How does a small protein grip a surface where oily and aromatic side chains lie among acidic ones? Covering the greasy patches can pay well, but any polar group buried along the way needs a partner to replace the water it loses. That is the problem posed by this mostly helical site on a DUF2019 domain-containing protein from Bacillota. Every complex described here is a computer model, and every binding outcome is a prediction drawn from such models.

The target: MNKDMIELIEEFIENAIIHGKATYDGDYKRGNKAGDKLFEICQMMKENIGLAQNMLDILLCNDEPNVKIWACSIALDMGYKVIEVEKMLRKLSEMPEIGILGFDAKMILETMDKL

The starting binder, 69 residues long: MPMNSAESYARAFLMVVEEDPDFDLDELLEDMGIKNPKVKDAFYALKDKYDENPEDLEESIRFLRERLQ

Predicted structure:
């Protein structure tokens, strides 16, 4: 696995966790900072499809709900593993224990297409 | 794609109020896992505003963004 890819995966995971916690806490500044970093990584992934697919194969398996949500959103944007990702988002949207992140998952499904 | 907190809050609020206008806001906040008093106050203010004049998603996002910044 490429060293640069490993560092990007670690950064993605760290910032997705921070972003998720900030949503629960209402920490707008911290959430925006983490979101900006995730946007940067997302842009790099869109510019290199091979890198993106390798990263998503790892990120989609992560146990953290917000890591999965961000990874699912990127996968849908790229048309990668769409059927599997739709199932993941539906499962997340039905999990009461993740609170508001479940609503985020449901919103992504609705912006994809009508049910 | 990525959602700032105000967008997440507004979308969750509108999803619930449009499905059940008689929803219990305190119950929704508990279901969302929202504990922060500042965030709770923003939701209470949004509900009061919505009850007087139901507004669309973009207006709800703007309202919450202004209060939470």

Every swap is in the binder, and each mutant is built on the best design so far and compared with it.

Suppose someone swaps in p.Val39Thr. Would that be an upgrade for binding?

Prediction: No, a large downgrade. Val39, in the binder's third helix, only grazes the target's Asp25 and Gly26. Threonine trades a methyl group for a hydroxyl, but the mutant has no reliable modelled placement, so the contacts cannot explain the loss.

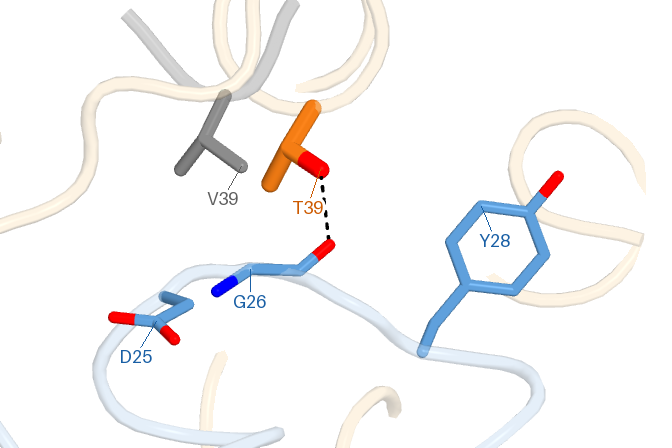
A close-up of p.Val39Thr near target Asp25, Gly26 and Tyr28, with the old side chain gray, the new one orange and target residues blue. Here and below, any dashes link polar atoms that lie close in one sampled model; the description keeps to bonds found in a majority of the models.

Where does p.Met32Leu stand against the best design so far?

Prediction: Ahead, and it is carried forward. Both side chains, in the second helix, rest on the target's Ile100 and Phe103, and the backbone hydrogen bond to Ile100 persists. Elsewhere, binder Val16 leaves Phe103, and binder Arg65 loses its hydrogen bond to target Tyr28. The contacts don't account for the gain, though the less flexible leucine may cost less to hold in place.

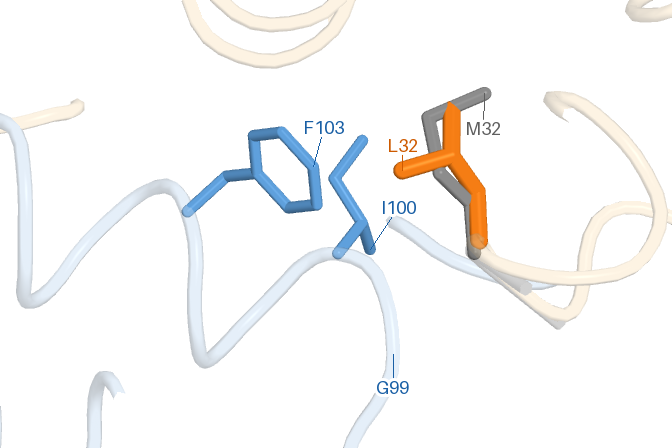
p.Met32Leu beside target Gly99, Ile100 and Phe103.

Is p.Ala12Asp deleterious to binding?

Prediction: Yes, severely. Ala12, in the first helix, lies against the target's Phe103, and the mutant cannot be placed with confidence. Pressing a carboxylate onto an aromatic ring, near acidic target Asp104, is probably costly.

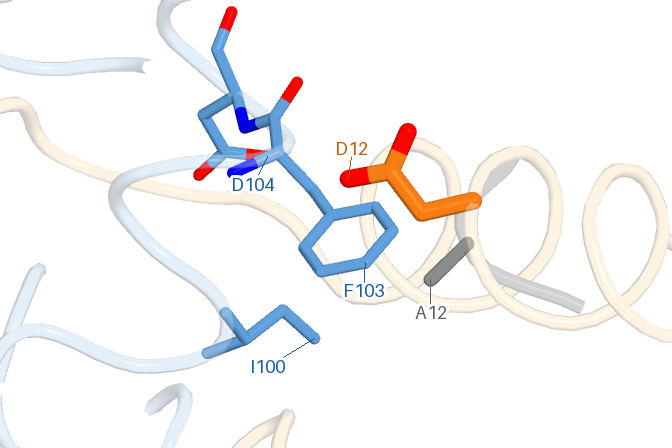
p.Ala12Asp overlaid on the earlier pose, with target Ile100, Phe103 and Asp104.

How would you rate p.Met1Tyr + p.Asp31Gln: helps, hurts or neutral?

Prediction: It hurts badly. Met1, at the binder's tip, nestles against the target's Cys42 and Ser73, while Asp31 in the second helix skims target Pro96 and Gly99. No dependable complex emerges. A rigid ring may fit worse than methionine, but neither swap can be blamed alone.

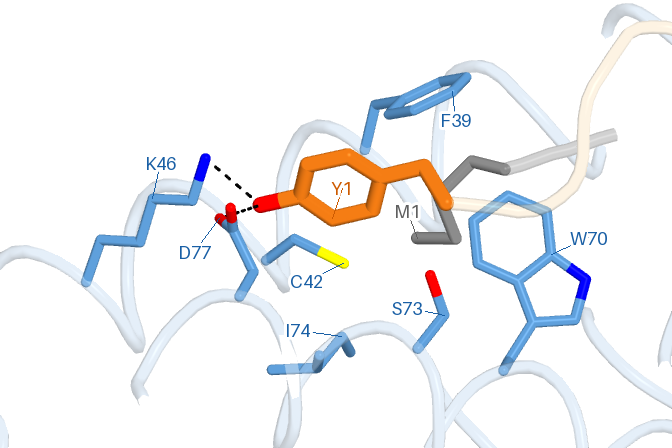
p.Met1Tyr among target residues including Cys42, Trp70, Ser73 and Ile74.

Would p.Ser8Asp be a gain or a loss?

Prediction: A large loss. Ser8, in the first helix, touches the target's Ile100 and hydrogen-bonds to its Asp104. The mutant's position is uncertain, but the chemistry suggests a cause: aspartate replaces a hydrogen-bond donor with a negative charge facing another negative charge.

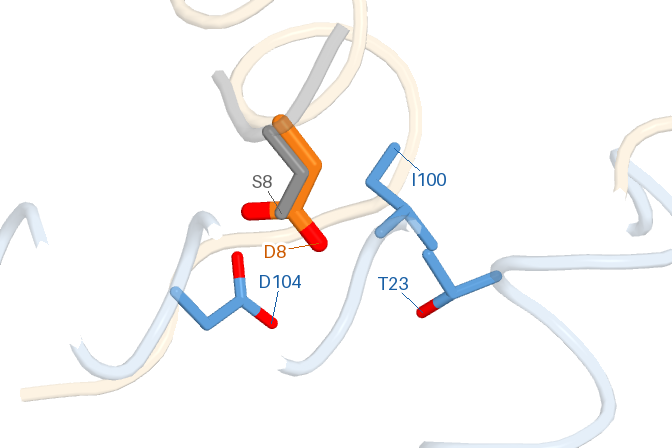
p.Ser8Asp with target Thr23, Ile100 and Asp104.

Suppose p.Ile34Gln goes in. Is that an upgrade?

Prediction: No, a steep downgrade. Ile34, in a binder loop, leans on the target's Tyr24, whereas glutamine hydrogen-bonds to that residue's backbone. Binder Asn4 gains contact with target Asn32, and binder Ser5 with target Thr23 and Tyr28. However, binder Leu32 loses its backbone bond to Ile100, and binder Asn36 lets go of Asp25. The new bonds apparently fail to repay what this shift costs.

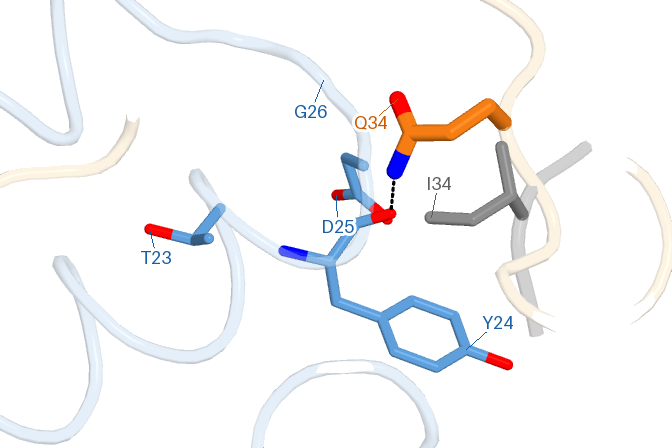
p.Ile34Gln next to target Thr23, Tyr24, Asp25 and Gly26.

Where would you place p.Leu68Tyr relative to the best design so far?

Prediction: Far behind. Leu68, in the fourth helix, just brushes the target's Tyr28. A second ring could in principle stack there, but the model finds no convincing arrangement, and so slight a contact leaves the drop unexplained.

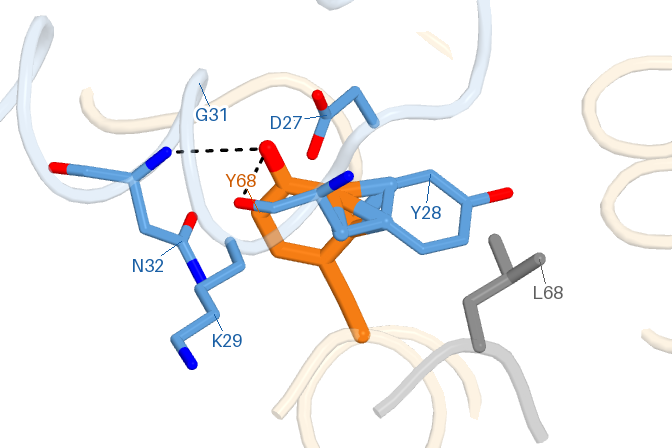
p.Leu68Tyr near target Asp27, Tyr28 and Asn32.

Is p.Pro2Glu + p.Leu68Ala harmful to binding?

Prediction: Yes, very. Pro2, in the binder's opening loop, sits lightly against the target's His19, Trp70 and Ile108. Glutamate brings charge to these largely nonpolar neighbours, while alanine shortens the reach toward Tyr28. With no trustworthy complex, either swap could be responsible.

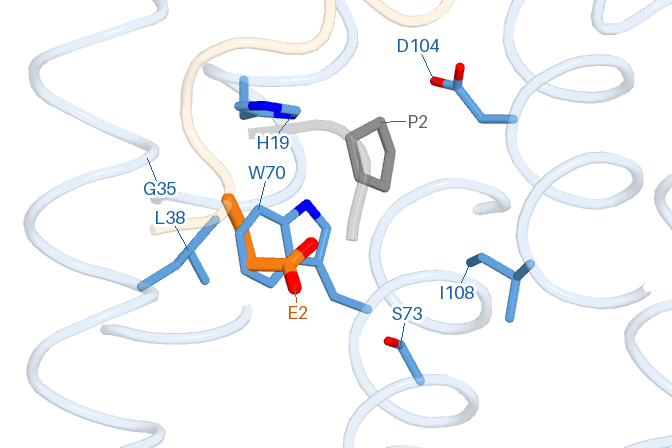
p.Pro2Glu overlaid on the earlier pose, near target His19, Trp70 and Ile108.

Does p.Met3Ala + p.Leu32Ile help, hurt or change nothing?

Prediction: It hurts greatly. Binder position 3 goes from grazing the target's His19 to touching its Phe39. Ile32 keeps leucine's contacts and adds target Gly99. Binder Ser5 gains a hydrogen bond to Thr23 and Val16 returns to Phe103, while Asn36 stops resting on Asp25. These contacts don't explain the decline. Lost methionine bulk or isoleucine's poorer fit in a helix might, but the two are not separated.

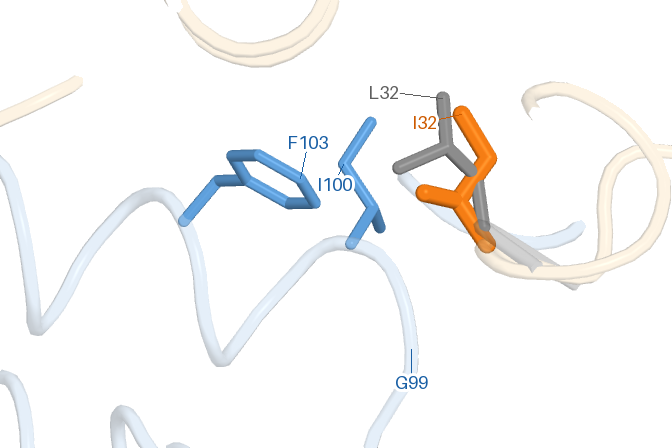
p.Leu32Ile beside target Gly99, Ile100 and Phe103.

Is p.Met1Phe a gain or a loss for binding?

Prediction: A heavy loss. The Met1 contacts with target Cys42 and Ser73 give way to an uncertain placement. Both aromatic replacements have now fared poorly, this one unaccompanied, which suggests that the spot suits a slim, flexible chain.

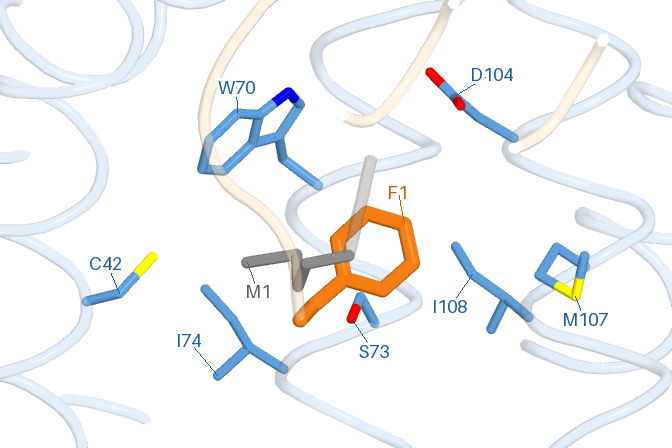
p.Met1Phe among target residues including Cys42, Trp70, Ser73 and Ile74.

Suppose we try p.Arg11Met + p.Met15Gln. Would binding be upgraded?

Prediction: No, sharply downgraded. In the first helix, Arg11 lies on the target's Met107, and Met15 spans target Phe103, Lys106 and Met107. The mutant finds no secure position. Removing a positive charge near target Glu110 could matter, as could putting an amide on a greasy patch.

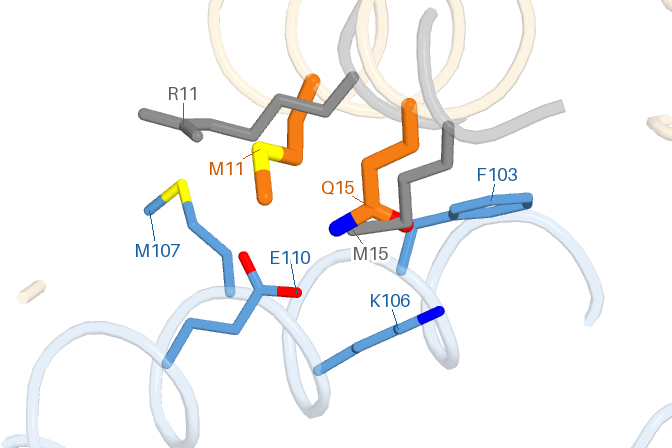
p.Arg11Met + p.Met15Gln with target Phe103, Lys106, Met107 and Glu110.

How does p.Glu7Gln + p.Arg65His compare with the best design so far?

Prediction: It falls far behind. Glu7, in the first helix, has no lasting target contact, while Arg65 in the fourth lies against the target's Tyr28. Histidine is shorter and mostly uncharged, so it may serve that ring less well, but the complex is unreliable and the two effects are entangled.

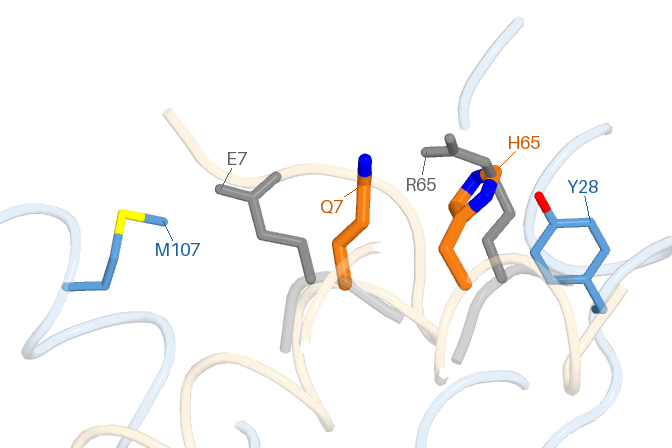
p.Glu7Gln + p.Arg65His overlaid on the earlier pose, with target Tyr28 and Met107.

Is p.Arg65Leu deleterious?

Prediction: Yes, strongly. No credible complex replaces the one in which Arg65 meets target Tyr28. Leucine and histidine both lack arginine's reach and flat, charged end, which may be what suits this tyrosine.

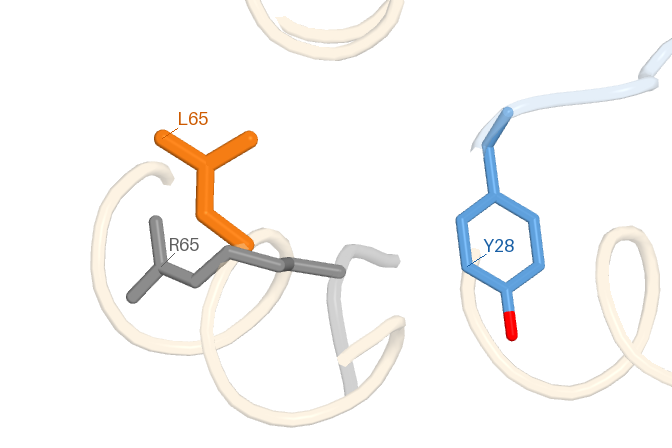
p.Arg65Leu beside target Tyr28.

What is your rating of p.Pro2Ala: helpful, hurtful or neutral?

Prediction: Very hurtful, and the binder's placement becomes doubtful. Pro2 touches target His19, Trp70 and Ile108 only lightly. Since uncharged alanine also fares poorly, proline's value may lie in stiffening the loop.

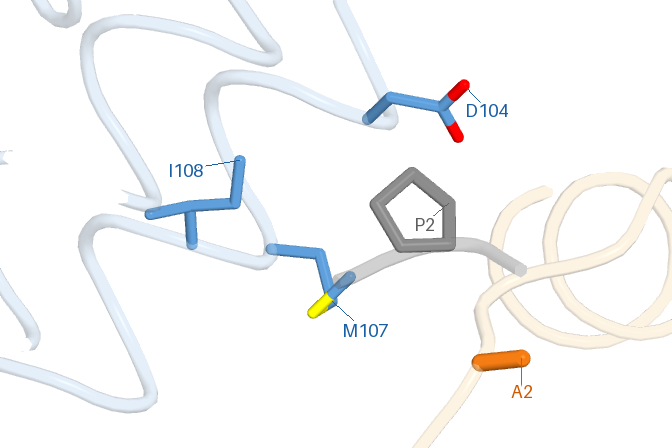
p.Pro2Ala overlaid on the earlier pose, with target Asp104, Met107 and Ile108.

Would binding gain or lose from p.Glu7Ser?

Prediction: It loses a great deal. Glu7 has no steady partner on the target and the mutant cannot be confidently positioned, so contacts offer no explanation. Glutamate may help stabilize the start of the binder's first helix, something serine and glutamine could do less well.

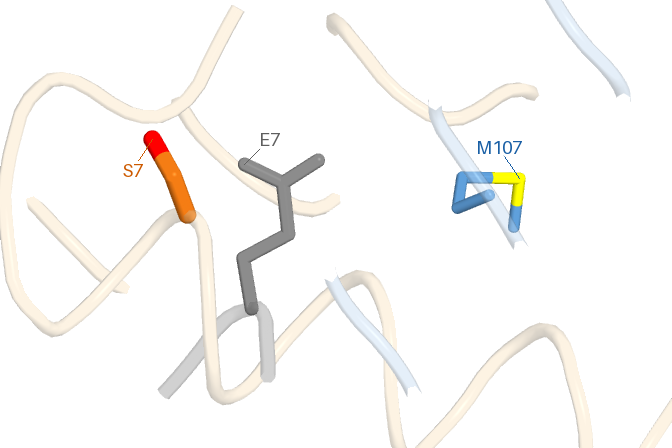
p.Glu7Ser with target Met107.

Suppose someone swaps in p.Ser5Val + p.Ala6Leu. Would that be an upgrade?

Prediction: Yes, a large one, and both swaps are kept. At the start of the first helix, Ser5 touches only the target's Thr23, and Ala6 has no steady contact. Val5 now meets target Ala22, Thr23 and Tyr28, and Leu6 also lies on Tyr28. Binder Met3 and Arg11 gain contact with Phe103, and binder Tyr9 with Gly26. In exchange, Arg11 leaves Met107, Met15 leaves Lys106 and Leu32 leaves Phe103. Extra nonpolar cover around Tyr28 plausibly drives the gain, though neither swap is tested alone.

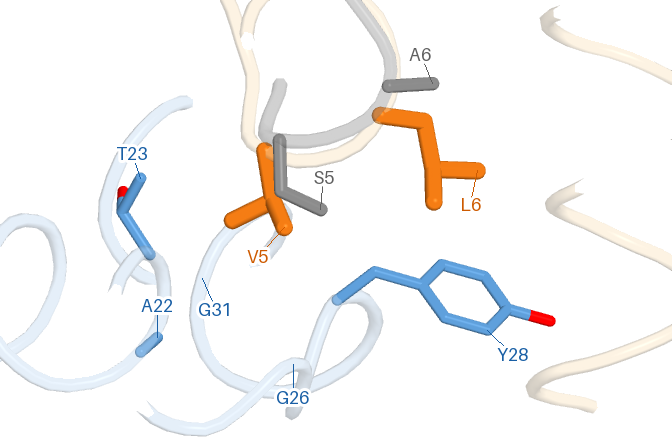
p.Ser5Val + p.Ala6Leu with target Ala22, Thr23, Gly26 and Tyr28.

Where does p.Val39Thr stand against the best design so far, which now carries Leu32, Val5 and Leu6?

Prediction: Ahead, and it is kept. Where valine only grazes the target's Asp25 and Gly26, threonine hydrogen-bonds to the Asp25 backbone. Binder Val5 gains contact with Gly26, while binder Ile34 leaves Tyr24. This same swap is a large predicted loss in the starting design, so the intervening changes may have seated the binder where the hydroxyl can find a partner.

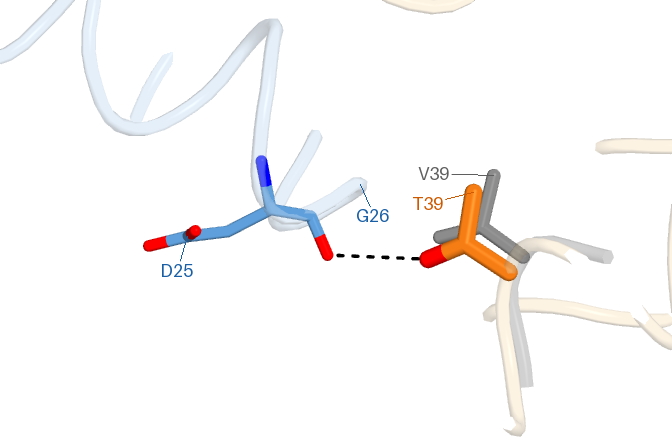
p.Val39Thr beside target Asp25 and Gly26.

The best design overall is p.Ser5Val + p.Ala6Leu + p.Met32Leu + p.Val39Thr, predicted to bind far better than the start, with a confidently modelled interface.

Its sequence: MPMNVLESYARAFLMVVEEDPDFDLDELLEDLGIKNPKTKDAFYALKDKYDENPEDLEESIRFLRERLQ

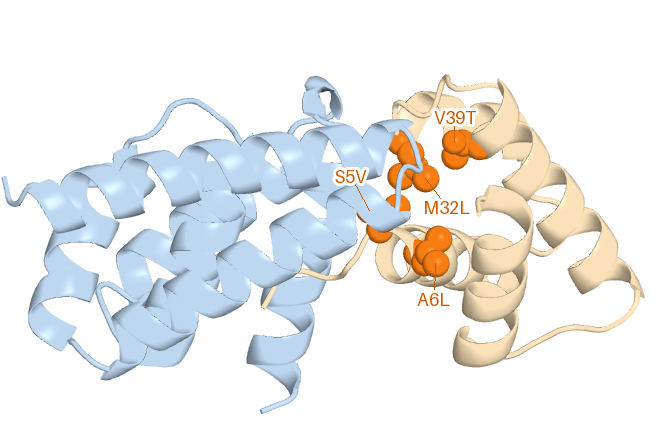
The whole final complex, with the target pale blue, the binder pale orange and the changed side chains as orange spheres.

So what does this target want? The predictions favor nonpolar cover for its Tyr28, supplied by binder Val5 and Leu6 alongside Leu68 and the long Arg65. At target Phe103 and Met107, they favor a small Ala12 and a flexible Met15, with Met3 and Arg11 contributing. Near target Cys42 and Trp70, they favor a slender Met1 followed by a rigid Pro2.

The favored polar contacts are precise ones: binder Ser8 to target Asp104, Tyr9 to the backbone of Thr23 and Gly26, Leu32 backbone to Ile100 backbone and, once the other swaps are present, Thr39 to the backbone of Asp25.

The predictions disfavor aspartate at binder positions 8 and 12, aromatic rings at 1 and 68, glutamine at 34 and shorter side chains at 65. They also favor keeping Glu7, even though it has no steady hold on the target.